Q: The target is a SipL SPOCS domain-containing protein from Eubacteriales.

Target sequence: MTENIVTTRLKGSGVDIIKKKIILAPPDKDAIIKITDRKDEIIIESAEVVKHGDYAIVKGYLNKSITYNTANKEQFKKLIGNEEDKDVNYRTLSSKLEIVVADGVVRHTTTWIPFEILVFIEGASEDDKVIIENKSIKSLCDNDEEVKYKSITGILVQDIINVDVTVIKQGDNYGQEF

Starting binder: MSRFEKKFEKFKEFLKGKESIKEAFKIFQEALKKFAQIASKDLSPKEKKELQSALIELLEEFNFLKKEILKE

In silico complex, binder last:
């Protein structure tokens, strides 16, 4: 006769919204021409049941890696010629001219945005084990570029992070089977 | 007012009538999960902007509930 050990598993899902402005600050003489790549990675640092029980708190970071091109403002104006004292929209100009910026710089930055997601899990106790089953991110914005005075200045992050968790009860199993 | 904003305003009023912060948080979390599951690609650009605006406006209320839960 095989003895069964009952391990109680409690499941829950939590969401949170990250709203953060990422400022892209190339040297003052340079303008951001285009953001060329973005990579998101969700990194879980800890997941534990809160002291009062019934909730798991999942802490981590959203790692956003951003690749973008810059060009020297004065050099770019000289290459297109005849641009008198007009303000130049470097984002629109680059797109319009379909040019390769020969003396441009490819820049990379990585930003770590902390998050804390509280997940309601009725019956969870402080010393119970928390397992992350799934994690996902979805952006709320179609166009997240911040633009001031015709220049890209940054990215506005407005993302939903979802986590699915399982809590494993860490107690004596006084139940027999089923 | 968009349909999402109307829903959120009625939902916030509903939460104010709850006697338990735990119950309010549970209901709010389920509502947020439901709206997050609405695929952005299934919405027009206008509807996406309206959903985004409504969710951001509720963020402060959600953060308040989180703080109150953690105090207990």
């Amino acid at each position: 006769m095989t003895e069964n050990i009952v391990t109680t598993r409690l499941k829950g899902s939590g969401v949170d919204i990250i709203k953060k402005k990422i400022i892209l600050a190339p040297p003052d003489k340079d303008a951001i021409i285009k953001i060329t790549d973005r990579k998101d990675e969700i990194i879980i640092e800890s997941a534990e049941v809160v002291k009062h029980g019934d909730y798991a708190i999942v802490k981590g970071y959203l790692n956003k890696s951003i690749t973008y091109n810059t060009a020297n403002k004065e050099q770019f104006k000289k290459l297109i010629g005849n641009e008198e004292d007009k303000d130049v929209n470097y984002r629109t100009l680059s797109s319009k001219l379909e040019i390769v910026v020969a003396d441009g710089v490819v820049r990379h930055t990585t930003t770590w945005i902390p998050f804390e997601i509280l997940v309601f899990i009725e019956g969870a106790s402080e010393d119970d084990k928390v397992i992350i089953e799934n994690k996902s991110i979805k952006s709320l914005c179609d166009n997240d570029e911040e633009v001031k005075y015709k220049s890209i200045t940054g990215i506005l992050v407005q993302d939903i992070i979802n986590v699915d968790v399982t809590v494993i009860k860490q107690g004596d199993n006084y139940g027999q089977e089923f | 007012m968009s349909r999402f904003e109307k829903k959120f305003e009625k939902f916030k009023e509903f939460l104010k009538g709850k006697e338990s912060i735990k119950e309010a948080f549970k209901i709010f979390q389920e509502a947020l999960k439901k709206f997050a599951q609405i695929a952005s690609k299934d919405l027009s650009p206008k509807e996406k902007k309206e959903l985004q605006s409504a969710l951001i406006e509720l963020l402060e209320e959600f953060n308040f509930l989180k703080k109150e839960i953690l105090k207990e």

A: All structures and binding effects here are computed predictions, with nothing measured experimentally.

Q: The first mutant of the binder carries F25E and L59Y. F25 rests against target Y55 and L118, while L59 grazes target D16 and I17. Does the pair sacrifice predicted binding strength?

A: Yes, a great deal, so the starting binder remains the incumbent. No reliable bound structure emerges. Putting a charge against a hydrophobic patch is a plausible cause, though L59Y may contribute.

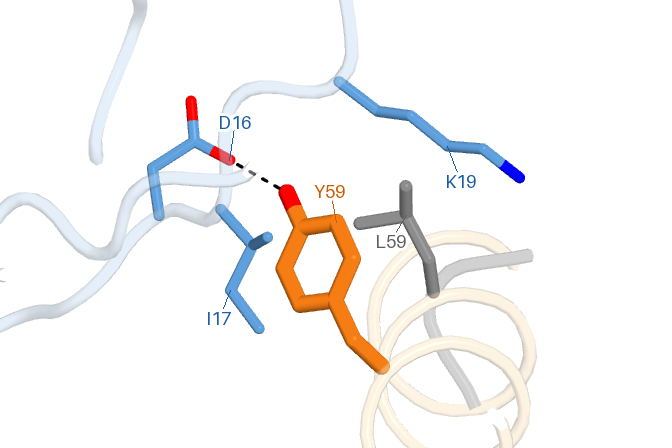
Binder L59Y is shown by target D16, I17 and K19, with the old side chain gray, the new one orange and target residues blue. Dashes in these pictures mark polar contacts in a single prediction; some don't hold up in repeat predictions, and the text doesn't count them.

Q: Binder K22 forms a salt bridge with target D54 and touches target Y55. Binder L32 meets target V15, and binder F62 skims target V15 and D16. Do K22Y, L32R and F62H reduce predicted affinity?

A: Yes, sharply, and the binder's placement becomes uncertain. Losing a salt bridge and bringing arginine against a valine could both hurt.

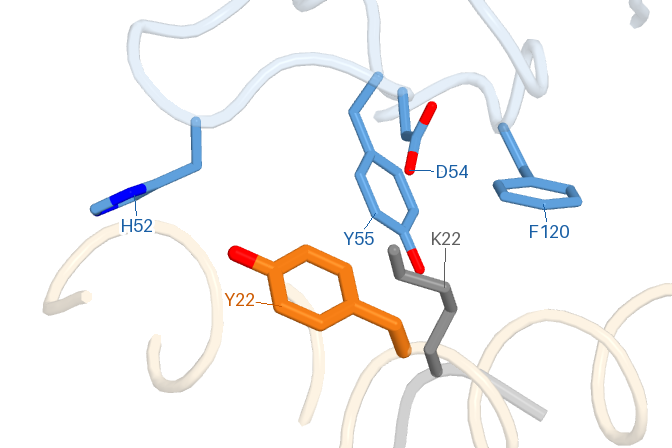
Binder K22Y is shown with target H52, D54, Y55 and F120.

Q: Would Q29M, A39V, F62W and I69T give a firmer modelled hold? Q29 hydrogen-bonds to the target backbone at S13 and F120, and I69 lies against target Y55 and L118. A39 and F62 make only glancing contact.

A: No, the predicted hold is far looser, with no dependable pose. Methionine cannot reproduce glutamine's hydrogen bonds, which is one possible explanation.

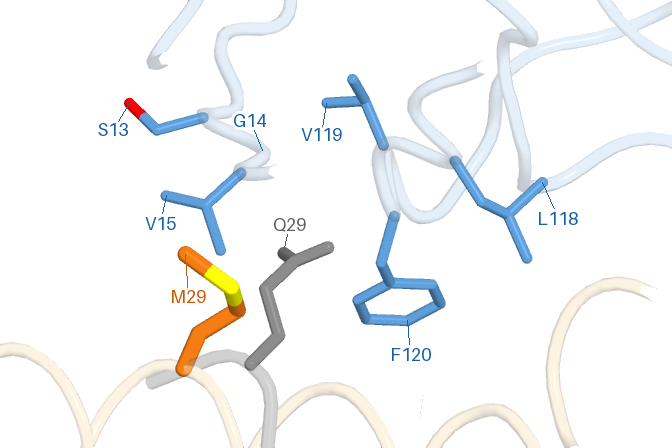
Binder Q29M is shown with target S13, V15, L118 and F120.

Q: Next come F25M, Q29I, Q52Y and K66Y. Beyond the contacts of F25 and Q29, Q52 touches target L140 and hydrogen-bonds to target Q158. K66 pairs with target D16, bonds to the target's E116 backbone and touches its L118. Is predicted strength sacrificed?

A: Yes, heavily. The mutant cannot be placed with confidence, perhaps because several polar links change at once.

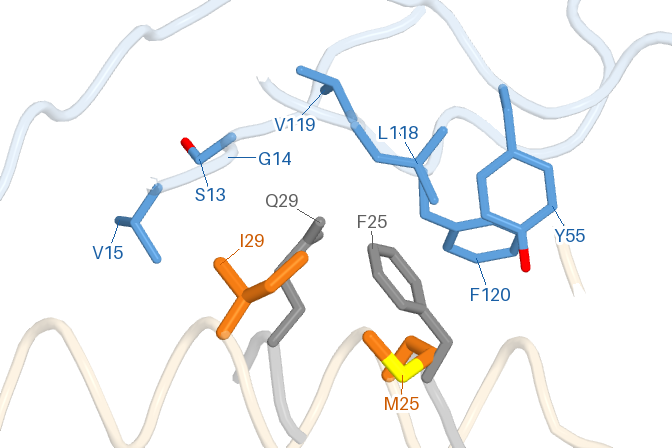
Binder Q29I and F25M are shown with target S13, Y55, L118 and F120.

Q: Do P45N, Q52E, L55A and I56V lower computed affinity? P45 has no steady partner, Q52 meets target L140 and Q158, L55 meets target L140, and I56 meets target K19.

A: No, it stays about the same, and the incumbent is kept. Binder E52 still hydrogen-bonds to target Q158, and binder V56 still reaches target K19. Binder A55 only brushes the surface, suggesting that leucine's bulk is dispensable here.

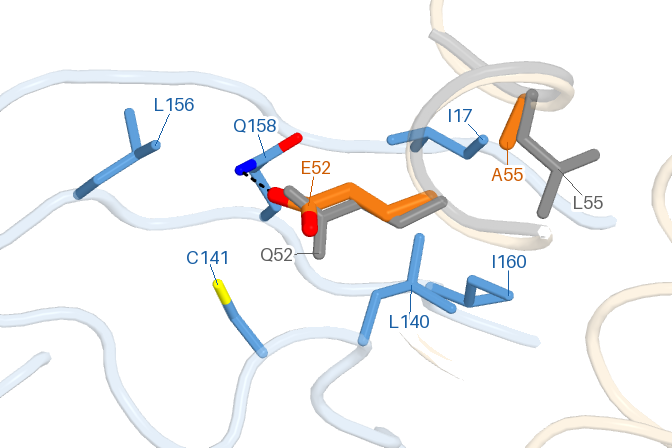
Binder Q52E and L55A are shown with target I17, L140, C141 and Q158.

Q: With K22M, Q29R, S40Q and L55Y, would the binder be expected to hold more firmly? K22 pairs with target D54, Q29 bonds to the target backbone, S40 grazes target K138, and L55 touches target L140.

A: No, far less firmly, and no trustworthy pose is predicted. The lost salt bridge or crowding by larger side chains could be responsible.

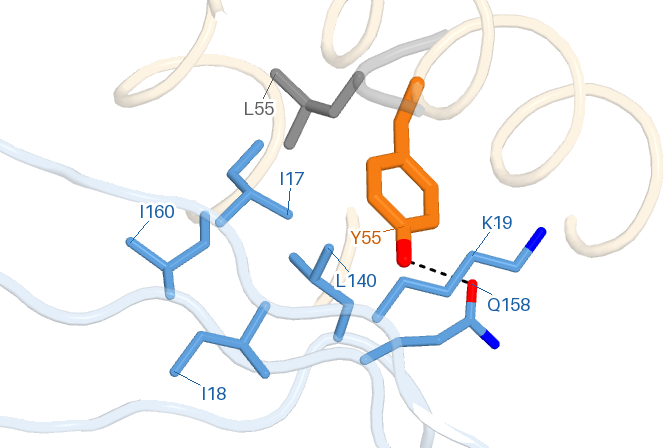
Binder L55Y is shown with target I17, L140, Q158 and I160.

Q: Do K26A, K33E, I56T and K66H cost predicted strength? K26 leans on target F120, K33 on target S13 and V15, and I56 on target K19, while K66 pairs with target D16.

A: Yes, they do, and the new contacts are unresolved. Removing three lysines takes away both long packing surfaces and positive charge, and either might matter.

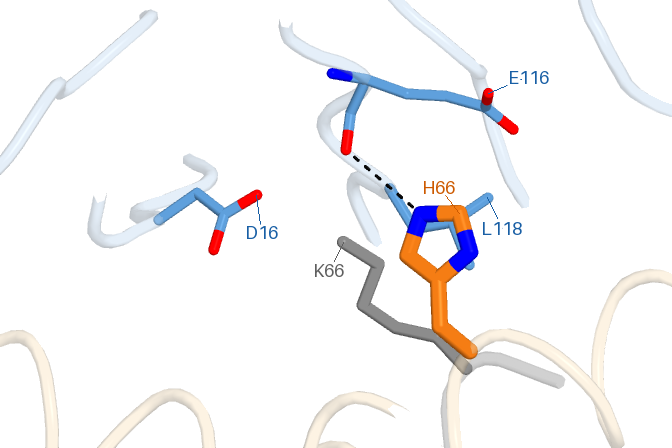
Binder K66H is shown with target D16, E116 and L118.

Q: Binder A39 just reaches target K138, and binder K66 sits among target D16, E116 and L118. Do A39Q and K66E reduce modelled affinity?

A: Yes, they reduce it. There is no reliable pose to inspect, but glutamate would probably be repelled by those two acidic target residues.

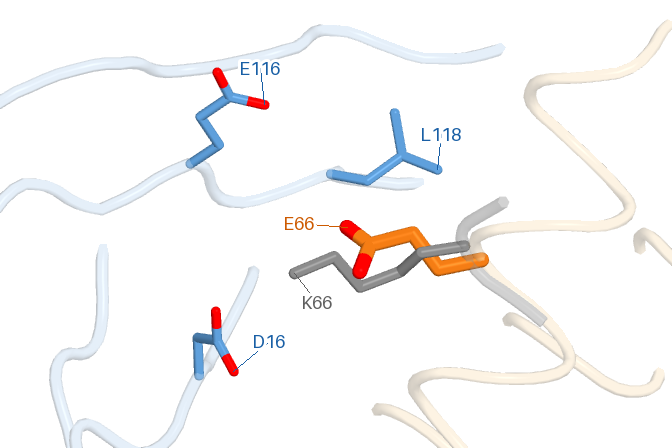
Binder K66E is shown with target D16, E116 and L118.

Q: Would K48M, Q52I, L59K and E72Q tighten the predicted hold? K48 pairs with target D142, Q52 bonds to target Q158, L59 grazes target D16 and I17, and the backbone of E72 bonds to target H52.

A: Yes, it is predicted to be firmer, and this mutant becomes the incumbent. Binder K59 forms a salt bridge with target D16, which binder K66 gives up, and hydrogen-bonds to the target's I17 backbone. Binder I52 nestles against target L140 and Q158, and binder Q72 adds packing against target H52. Together these gains seem to outweigh the polar links lost at binder positions 48 and 52.

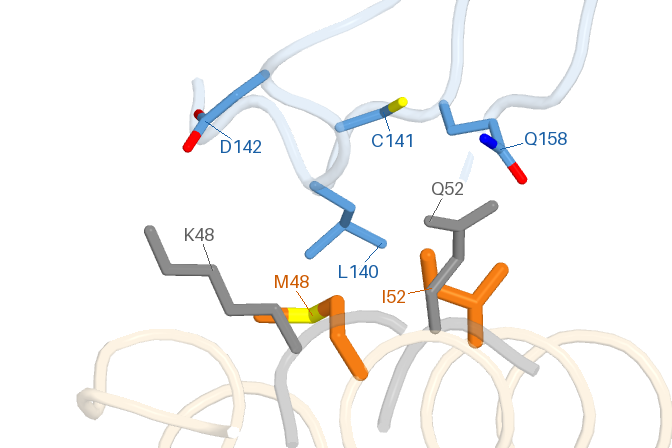
Binder Q52I and K48M are shown with target L140, C141, D142 and Q158.

Q: In this incumbent, K22 pairs with target D54, Q29 bonds to the target's F120 backbone, and L70 touches target I57. Do K22R, Q29L and L70Y sacrifice computed strength?

A: Yes, they do. Binder R22 and L29 both settle against target Y55, and binder Y70 touches target I57 and K59. These contacts apparently fail to replace the salt bridge and the glutamine's hydrogen bond.

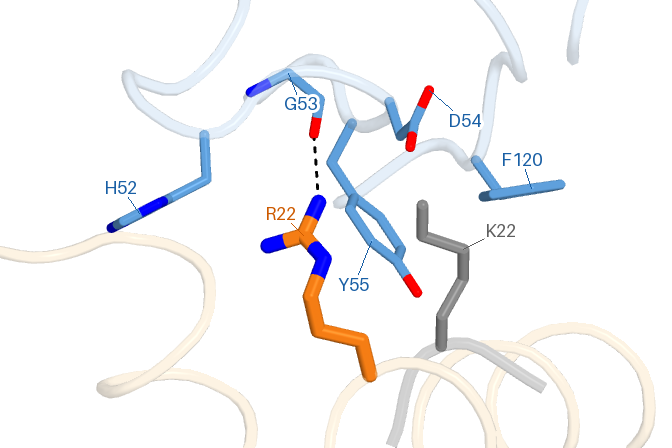
Binder K22R is shown with target G53, D54, Y55 and F120.

Q: Do K22Y, K26F and I56D reduce predicted affinity? Both lysines touch target F120, K22 also pairs with target D54, and I56 lies against target I17 and K19.

A: Yes, it falls, and the binder shifts. Binder D56 gains a salt bridge to target K19, but binder Y22 meets only target Y55, and binder F26 finds no steady partner. The lysines may help keep their helix in position.

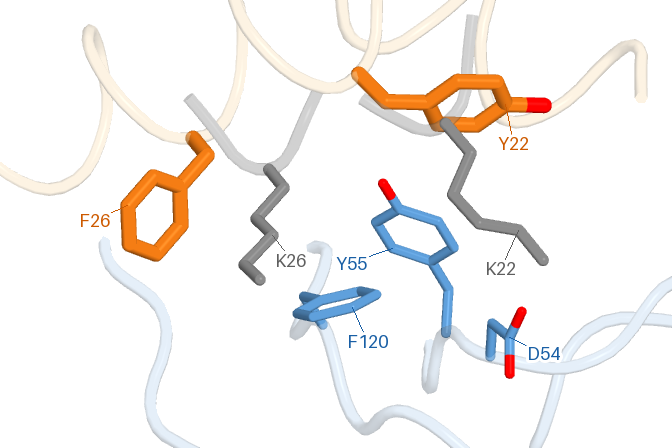
Binder K22Y and K26F are shown with target D54, Y55 and F120.

Q: Binder K26 rests on target F120, and binder I69 on target Y55 and L118. Would K26N and I69R make the modelled grip firmer?

A: No, it is less firm. The pose moves, and neither new residue keeps a steady contact. Asparagine may be too short, and arginine too polar for the patch that isoleucine covers.

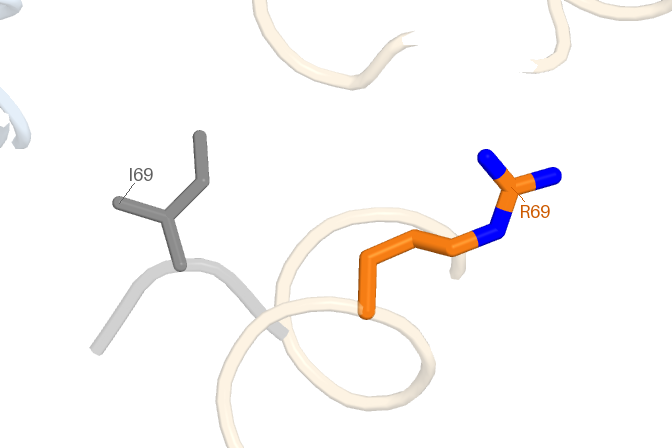
Binder I69R is shown with the old binder laid onto the new pose and no target residue near enough to draw.

Q: Do L32F and I38E give up predicted strength? L32 touches target V15, and I38 has no steady target contact.

A: No, predicted strength improves, and both substitutions join the incumbent. Binder F32 spans target V15, D16 and I17, while binder K33 gains hydrogen bonds to target S13. Binder E38 has no steady partner, so the ring's broader coverage of the strand is the likelier cause.

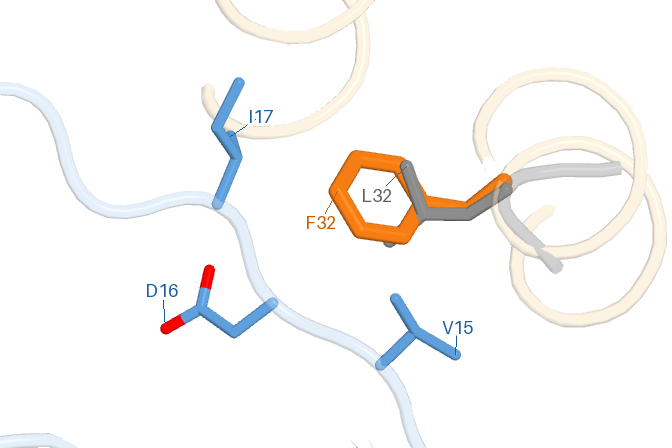
Binder L32F is shown with target V15, D16 and I17.

Q: Do Q29Y, F62I and K66E lower computed affinity? Q29 bonds to the target's F120 backbone, F62 skims target V15 and L118, and K66 now has a salt bridge with target E116.

A: Yes, they lower it. Binder Y29 bonds to the target's V15 backbone instead, binder I62 loses steady contact, and binder E66 sits close to the negative target E116. Repulsion is probably part of the cost.

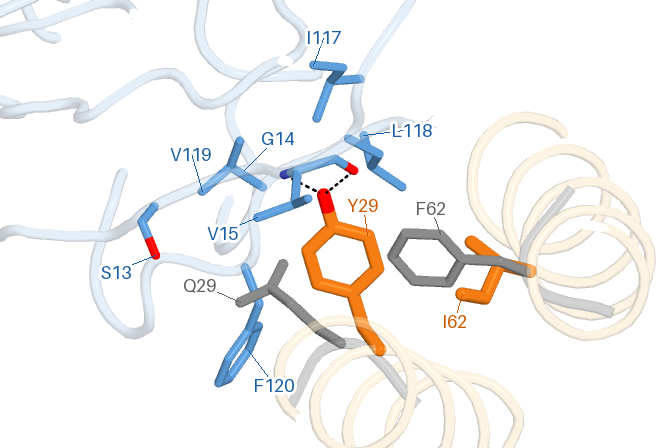
Binder Q29Y and F62I are shown with target G14, V15, L118 and F120.

Q: Would the predicted hold be firmer with Q29F, I52P, F62M and Q72Y? Q29 and F62 start from those same contacts, while I52 meets target L140 and Q158, and Q72 meets target H52.

A: No, it is far weaker, with no convincing pose. Proline may distort the binder's third helix, and phenylalanine cannot supply glutamine's hydrogen bond.

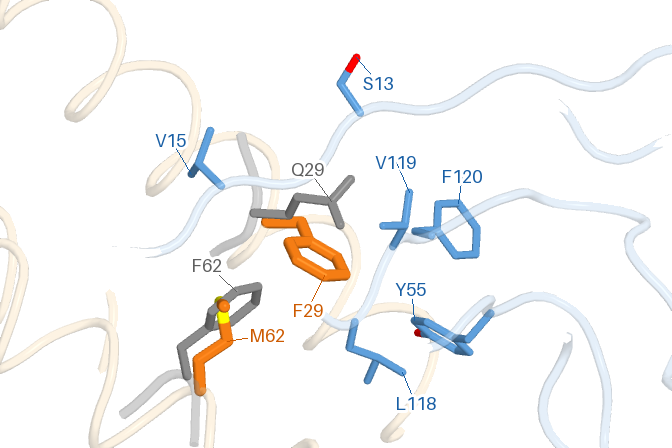
Binder Q29F and F62M are shown with target V15, Y55, L118 and F120.

Q: Do L55F, K66H and Q72T sacrifice modelled strength? L55 now touches target I17, K66 pairs with target E116, and Q72 rests against target H52.

A: Yes, severely, and the binder's position is left in doubt. Histidine is shorter than lysine and mostly neutral, so it probably loses the salt bridge, while a ring at binder position 55 may crowd the interface.

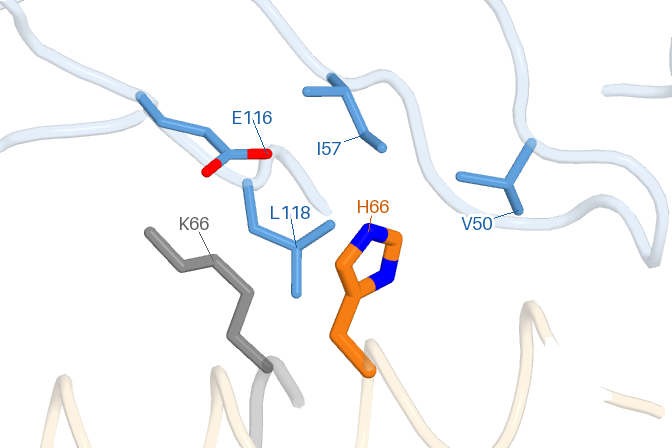
Binder K66H is shown with target V50, I57, E116 and L118.

Q: Do K7R, K12Q, E30K and K33I reduce predicted affinity? Of the old residues, only K33 has a steady partner, hydrogen-bonding to target S13.

A: No, it is about unchanged, and the incumbent stays. Binder I33 lies against target S13 and V15, so nonpolar packing may make up for the hydrogen bonds. The other three still make no steady contact.

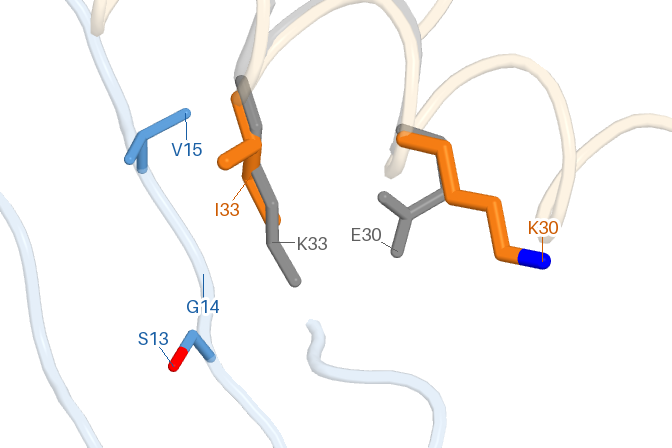
Binder K33I and E30K are shown with target S13, G14 and V15.

Q: With I21L, S40D and I56L, would the binder be expected to hold more firmly? I21 has no steady partner, S40 grazes target K138, and I56 touches target I17 and K19.

A: Yes, the prediction is a firmer hold, making this the incumbent. Binder D40 forms a salt bridge with target K138, while binder L56 keeps isoleucine's partners and binder L21 stays off the interface. The new charge pair is the likeliest reason, though no mutant isolates it.

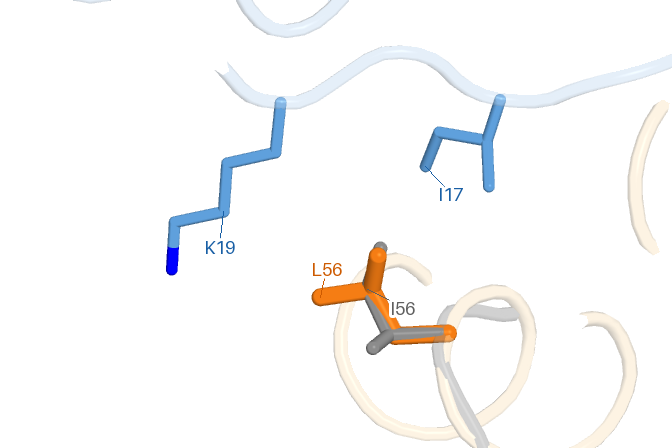
Binder I56L is shown with target I17 and K19.

Q: Which design is best overall?

A: That incumbent, which is predicted to bind far better than the start. It carries I21L, L32F, I38E, S40D, K48M, Q52I, I56L, L59K and E72Q.

Final binder: MSRFEKKFEKFKEFLKGKESLKEAFKIFQEAFKKFAQEADKDLSPKEMKELISALLELKEEFNFLKKEILKQ

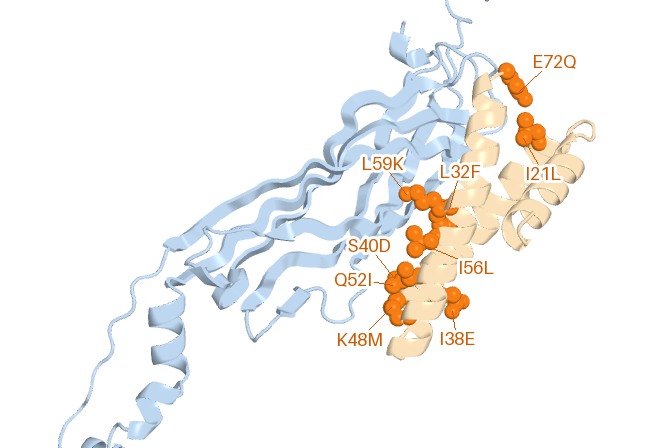
The whole final complex is shown with the target pale blue, the binder pale orange and side chains that differ from the start as orange spheres.

Q: What does this target want from a binder?

A: The predictions favor two helices laying nonpolar side chains across the target's strands. Binder F25 and I69 cover target Y55 and L118, an aromatic ring at binder position 32 spans target V15 to I17, and binder I52 and L56 meet target L140 and I17, respectively.

They also favor matched charges: binder lysines 22, 59 and 66 facing target D54, D16 and E116, and binder D40 facing target K138. Binder Q29 hydrogen-bonds to the backbone of target F120, a residue that binder K26 also leans on.

On the binder, the predictions argue against replacing K22, K26, Q29, F62 or K66, and against charge at 25, 32 or 69, rings at 55 and proline at 52. Position 33 appears to accept either lysine or isoleucine. Because every mutant combines substitutions, each of these preferences remains an inference.